Scientist: The target is the Spx/MgsR family RNA polymerase-binding regulatory protein from Hellea sp.

Target sequence: MKITLYHLKSCDTCKKAIKSLEQAGYEISLIDVRSDGISKSDISQLMQAVGWGKLLNTRSTTWRNLDEAMKSEMNEIKALELMHLHPALLKRPIIKTQTNTTCGWTPDIRDQLL

Starting minibinder sequence: GREEVLRRIAEVEEFQERLMAVSKPPWKASQRYLERVARERNFTQEEYRKFLIFEIEPLFDGFDNKMQKAHDELDALKAELARIDRQ

Folding the sequences together gives this model.
Amino acid sequence: MKITLYHLKSCDTCKKAIKSLEQAGYEISLIDVRSDGISKSDISQLMQAVGWGKLLNTRSTTWRNLDEAMKSEMNEIKALELMHLHPALLKRPIIKTQTNTTCGWTPDIRDQLL
Amino acid sequence: GREEVLRRIAEVEEFQERLMAVSKPPWKASQRYLERVARERNFTQEEYRKFLIFEIEPLFDGFDNKMQKAHDELDALKAELARIDRQ
């Protein structure tokens, strides 16, 4: 089974997910959102699949450091610009199968994929 | 049981508080500071984006890993507590 996984090499959650998915028999194409980059077009497609609210990583230090004006009245346009400027704001891992896209590594996602 | 789950929740929350307070949070780069640096260095928009991605954002990776692990543990403990309380 072939999947695409967006990650950061330094992200421990992503490392755990990759290990579990490989052990389950997935063939993974990895995209490091920092070193490989991610375009606005790619981010827009991800937002269409999962919603910008779910995709936005509000638990990151990058989010905490943003001025409150940048975080107020969030919408799709602001989310796209922020995630392109700050890839750490993308909630990881992002896993694309042929039929579905998920973000994060929750028990529900593990039950779905493993 | 319930008492053990509550004790673990308190321990993880205390760890998060210590991480935020005792070790000082990762270097905090205000938007104003970053914009000033970009202006002083005459960054193009793309140079500013690369500066944020490659020089600023990675400073937080270690802290964010530790905080995410604590958040995941708290989420699991709170789910367990809710399950116990429904019995």

Colleague: All structures and binding effects here are computed from modelled interfaces, not measured.

Scientist: What happens with K28Y and D72Q in the binder? K28 only grazes target N65, and D72 grazes target T13.

Colleague: Predicted affinity decreases sharply, so we keep the starting design. The variant has no reliable placement on the target. Such faint original contacts don't explain this, and neither replacement can be singled out.

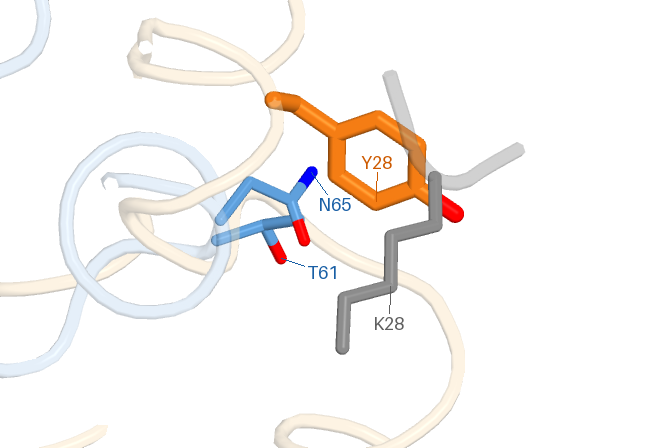
K28Y overlaid on the earlier pose near target T61 and N65, with the old side chain gray, the new one orange and target residues blue. The close-ups each come from a single predicted structure, whose polar contacts are dashed; some don't hold up in repeat predictions, and the text doesn't count them.

Scientist: What about D64N with H71Y? Binder D64 rests against target S60 and T61 and hydrogen-bonds to the T61 side chain and backbone, while H71 lies against target R59.

Colleague: The pair is predicted to be tolerated, without gain, and isn't adopted. N64 keeps the hydrogen bonds, though not the packing, and Y71 still meets target R59. An amide oxygen and another aromatic ring can probably do much the same jobs.

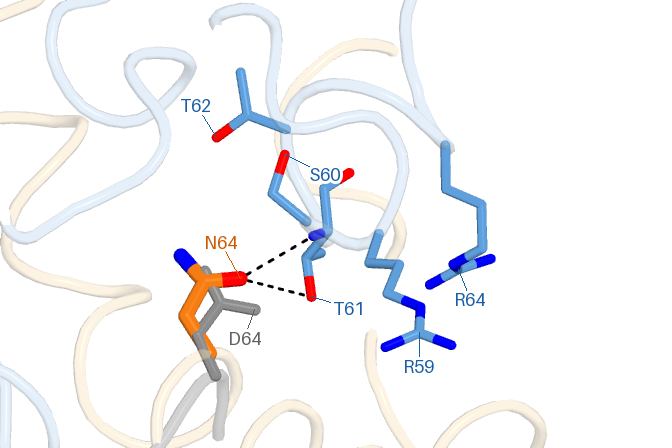
D64N beside target S60, T61 and T62.

Scientist: And Q68E? That glutamine lightly brushes target T13 and R59.

Colleague: It is expected to help, and this becomes the working design. E68 makes only glancing contact with target C11, T13 and R92. Its negative charge may suit the nearby arginine, but no salt bridge appears, so the explanation is tentative.

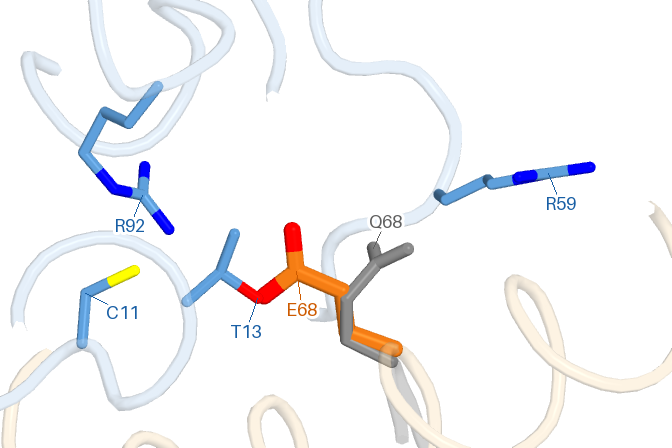
Q68E with target C11, T13, R59 and R92.

Scientist: What does H71G do, given that the histidine leans on target R59?

Colleague: It is expected to hurt, so H71 stays. Glycine hardly reaches R59, although binder E68 gains a hydrogen bond to target N57. Removing the ring probably costs packing, and glycine may also loosen the binder's second helix.

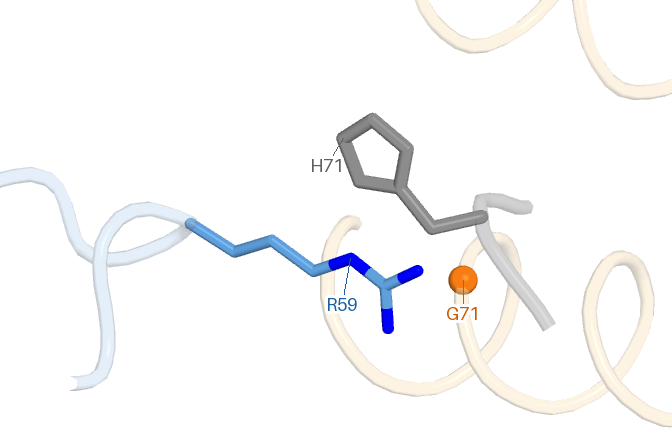
H71G next to target R59.

Scientist: Binder F60 sits against target T61. How does F60Y fare?

Colleague: Predicted affinity is essentially unchanged, and we keep F60. Tyrosine preserves the packing and adds a hydrogen bond to target N65. That bond may only repay the cost of taking the hydroxyl out of water.

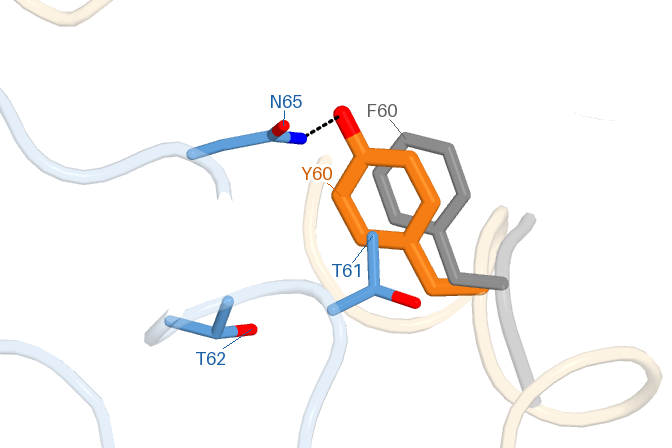
F60Y among target T61, T62 and N65.

Scientist: Take R49D with H71D. Binder R49 hydrogen-bonds to the backbone of target H84 and lies along L85, and H71 contacts target R59.

Colleague: This is computed to be strongly unfavorable and is dropped. D49 has no lasting target contact, and binder E57 loses its hold on target A88. D71 still meets R59 and gains a salt bridge to target R64. I suspect the loss of arginine's reach and hydrogen-bond donors, though either replacement could contribute.

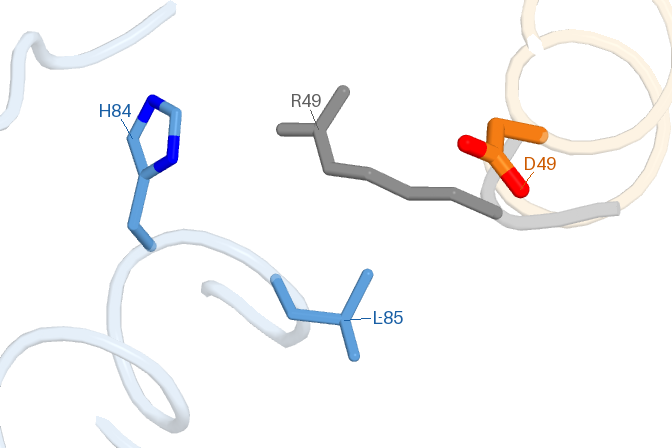
R49D with target H84 and L85.

Scientist: How about F54M and D61E? Binder F54 presses on target R34, while D61 forms a salt bridge with that arginine and a hydrogen bond with target S10.

Colleague: The predicted effect is strongly negative, and neither is kept. No dependable binding arrangement emerges. Glutamate preserves the charge but may be too long to serve both partners, and losing the aromatic ring could also matter.

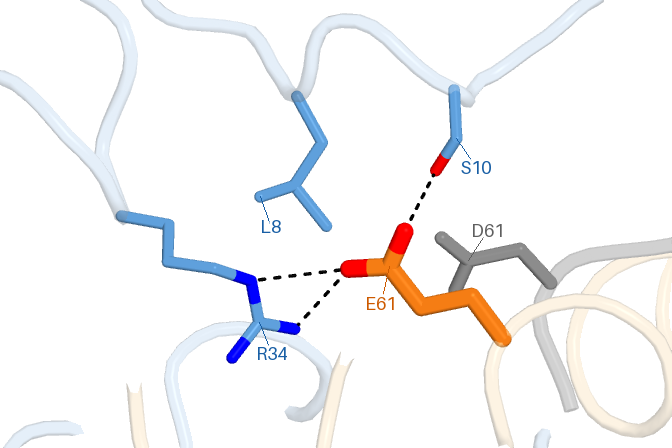
D61E near target L8, S10 and R34.

Scientist: Suppose F60Y, at the contact with target T61, comes with E57N. Binder E57 makes a salt bridge to target R34 and a hydrogen bond to the A88 backbone.

Colleague: That is predicted to be very damaging, so the working design stands. The binder's position becomes uncertain. Since F60Y alone is neutral, E57N is implicated, at least alongside tyrosine. Perhaps this site needs a negative charge.

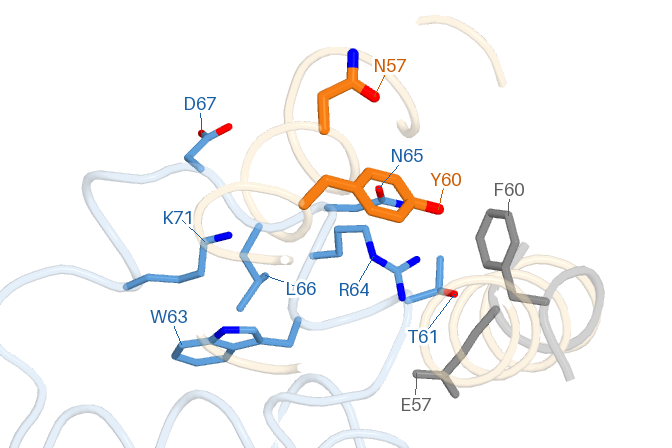
E57N and F60Y overlaid on the earlier pose, with target residues including T61, R64 and N65.

Scientist: The binder's N65 hydrogen-bonds to the target backbone at S10 and D12. What comes of N65R?

Colleague: Predicted affinity decreases greatly, and asparagine stays. There is no trustworthy pose to inspect. A compact amide plausibly fits against this stretch of backbone in a way that a long, charged arginine cannot.

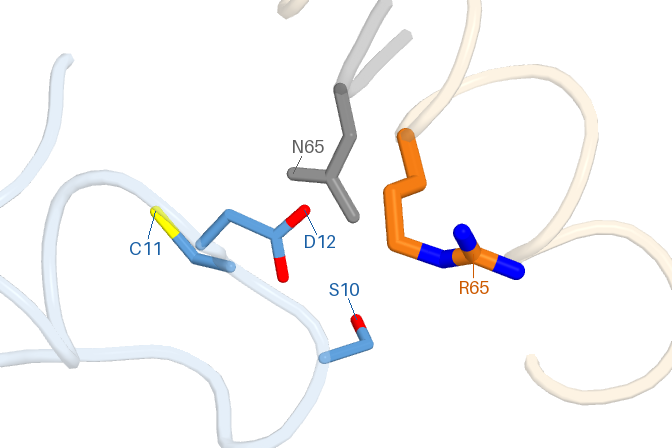
N65R beside target S10, C11 and D12.

Scientist: And E57D with N65T, changing the residues that reach target R34 and A88, and S10 and D12, respectively?

Colleague: The combination is expected to hurt considerably and is set aside. D57 trades its former partners for a hydrogen bond and packing with target H86. T65 keeps the backbone bond to S10 but loses the one to D12. Both side chains may be too short for the original network, but this design can't separate their effects.

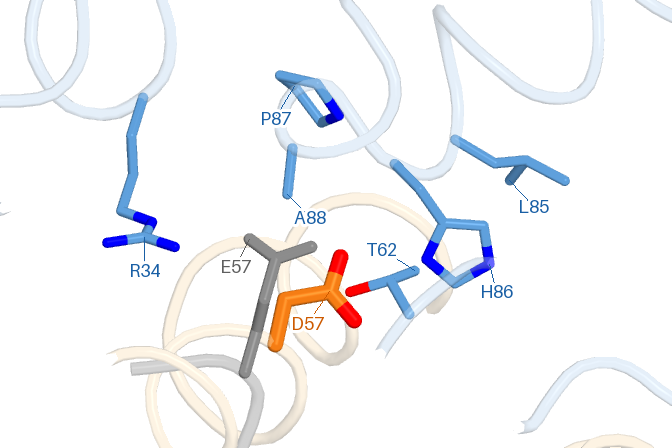
E57D with target R34, H86, P87 and A88.

Scientist: What about P58F and D61Y? Binder P58 nestles against target R34, and D61 links R34 with S10.

Colleague: They are computed to be highly unfavorable, and neither carries forward. The complex has no well-defined arrangement. Tyrosine removes the charge that pairs with R34, and the added rings may crowd that arginine.

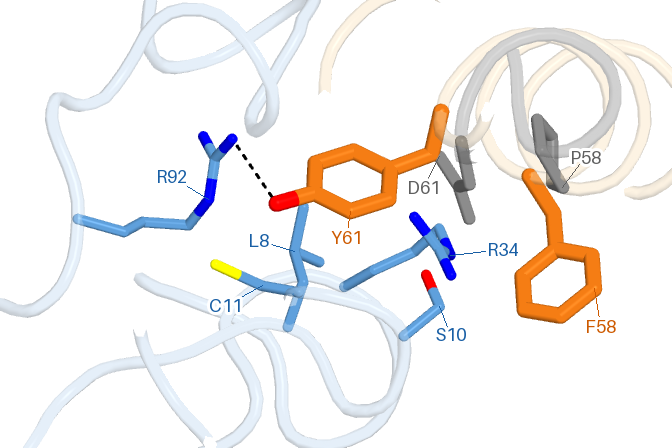
D61Y and P58F near target S10, R34 and R92.

Scientist: Binder I53 fits against target R34 and P87. What does I53Y do?

Colleague: Its predicted effect is strongly negative, so I53 remains. Tyrosine keeps both contacts and hydrogen-bonds to the backbone of target V33, but the binder shifts. Its first helix gains contacts while E57 loses its bonds to target R34 and A88. The larger side chain probably fits only by displacing the binder.

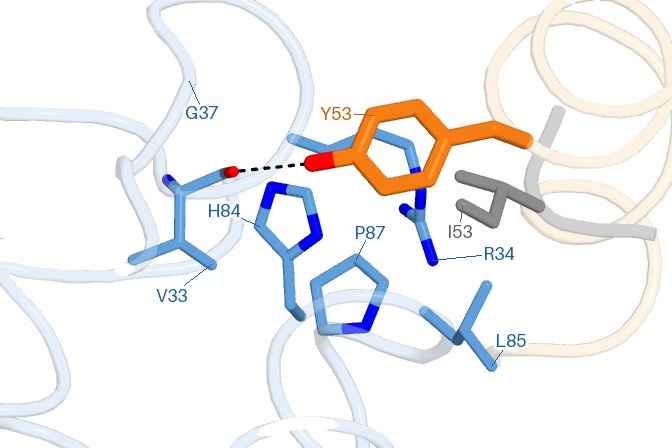
I53Y among target V33, R34 and P87.

Scientist: Consider F54W with D64S. F54 touches target R34, and D64 holds target T61 through hydrogen bonds.

Colleague: Predicted affinity decreases steeply, and the working design is unchanged. The variant can't be placed with confidence. Serine may fall short of T61, or tryptophan may be too bulky beside R34.

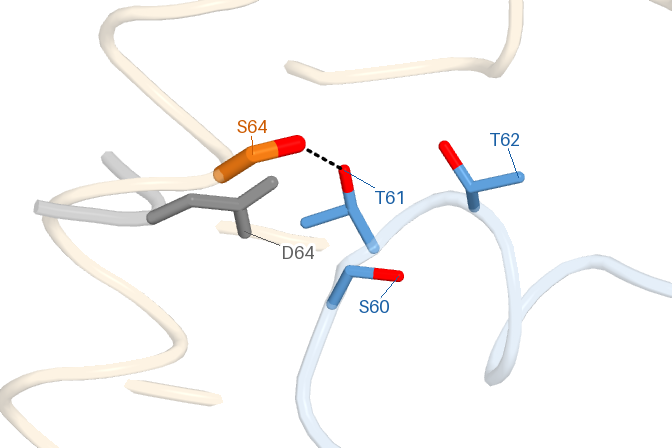
D64S with target S60, T61 and T62.

Scientist: What happens with K24R and L52S? Binder K24 has no persistent target contact, and L52 now only skims target H86.

Colleague: The pair is predicted to be highly advantageous and joins Q68E in the working design. R24 just brushes target R64 and N65, and S52 brushes target L85 and H86. More changes along the first helix: binder M20 packs against target T61, while S23 and W27 hydrogen-bond to target N65. Binder F60 loses its T61 contact. The replacements may let that helix settle closer, but neither can take the credit alone.

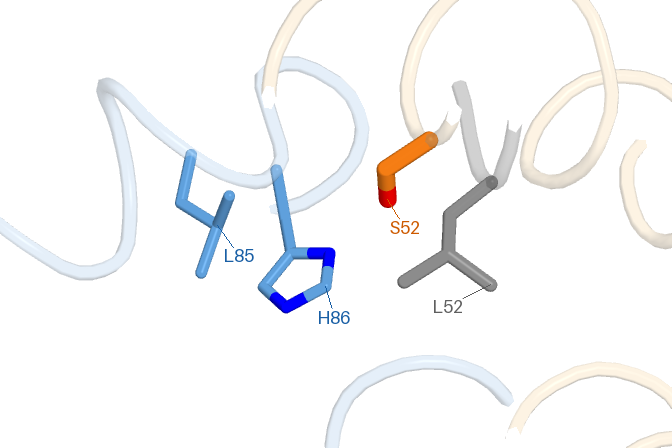
L52S beside target L85 and H86.

Scientist: From there, what about W27H and D64T? W27 lies against target N65 and L66 and bonds to the N65 backbone. D64 now bonds to the side chains and backbones of target T61 and T62.

Colleague: This is predicted to be severely damaging, so both originals stay. No convincing pose results. Histidine offers less packing surface than tryptophan, and branched threonine may be unable to reproduce aspartate's hydrogen bonds. Either could be responsible.

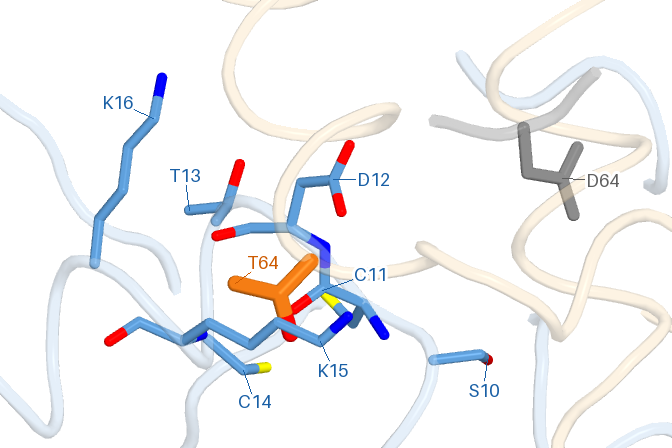
D64T overlaid on the earlier pose, with target residues S10 through K16.

Scientist: And E57D with E68D? Binder E57 contacts target R34, P87 and A88, and E68 now hydrogen-bonds to target T13.

Colleague: The predicted effect is about neutral, and we retain the glutamates. D57 again bonds to target H86, while D68 only grazes target T13 and N57. The salt bridge from position 57 thus seems dispensable here. That casts suspicion on N65T in the earlier pair, although the working design has since changed.

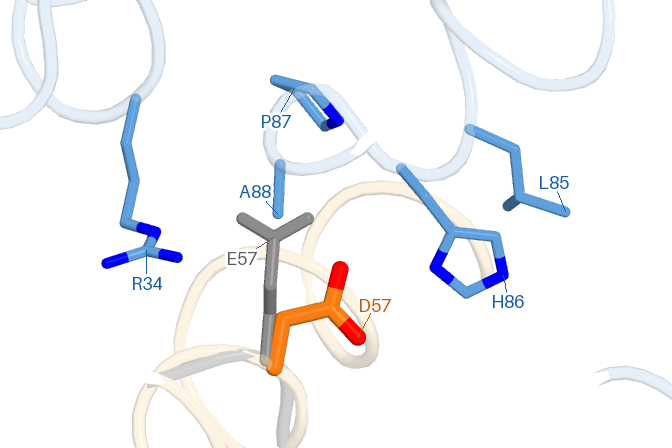
E57D near target R34, H86 and A88.

Scientist: How do D64E and E68Q fare? The old residues bond to target T61 and T62, and to T13, respectively.

Colleague: They are predicted to be tolerated, with no advantage, and aren't adopted. E64 preserves the bonds to both threonines, suggesting room for a longer acid. Q68 loses the T13 bond, while binder H71 gains one to target R59. Undoing Q68E may be offset by E64, or that charge may matter less in this design.

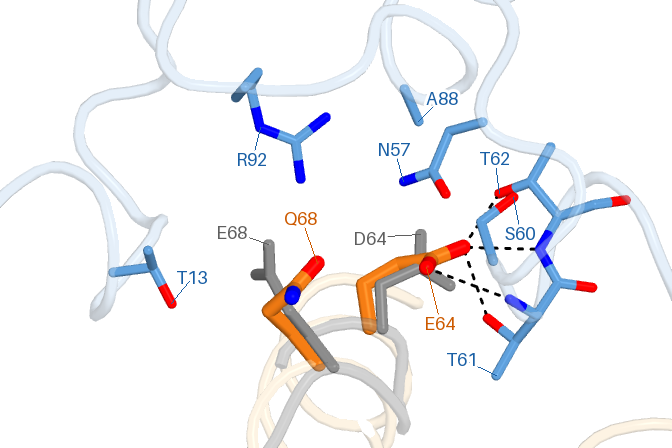
D64E and E68Q with target T13, N57, T61 and T62.

Scientist: What about A38S, at a first-helix position without sustained target contact?

Colleague: Predicted affinity hardly moves, and A38 stays. Serine doesn't engage the target either, which probably explains the indifference.

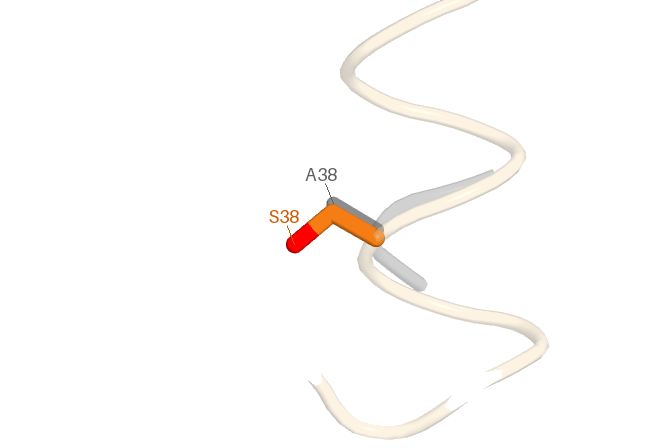
A38S, with no target residue close enough to be drawn.

Scientist: Which design comes out best overall?

Colleague: The one carrying K24R, L52S and Q68E. Its predicted affinity is far above that of the start, and its interface is modelled with confidence.

Final sequence: GREEVLRRIAEVEEFQERLMAVSRPPWKASQRYLERVARERNFTQEEYRKFSIFEIEPLFDGFDNKMEKAHDELDALKAELARIDRQ

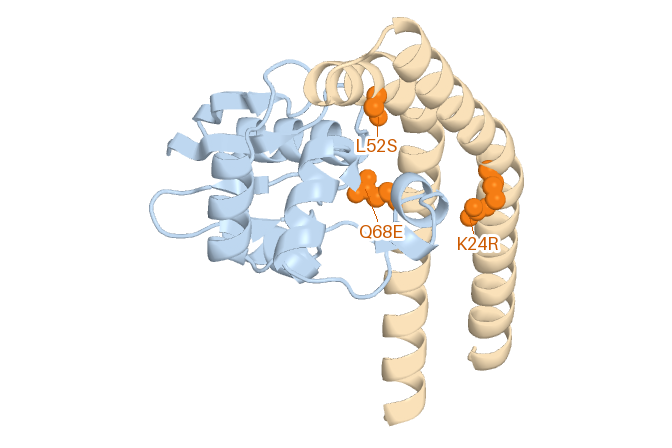
The whole final complex, with the target pale blue, the binder pale orange and side chains that differ from the start as orange spheres.

Scientist: So what does this target want from a binder?

Colleague: The predictions favor a second helix that surrounds target R34 with nonpolar I53, F54 and P58 and acidic E57 and D61. They favor a compact amide at binder position 65 for the backbone of target S10 and D12, and R49 reaching target H84 and L85. Position 64 suits a carboxylate or amide facing target T61, position 71 a ring against target R59, and position 57 can accept either acid in the improved design. Glutamate at 68 is expected to help, depending on context.

They also favor R24 and S52 together, with binder M20, S23 and W27 engaging the target from T61 to L66. They disfavor tyrosine at 53, asparagine at 57, arginine at 65 and glycine at 71. Replacing W27, K28, R49, F54, P58, D61 or D72, or putting serine or threonine at 64, looks risky too, although that evidence comes only from paired replacements.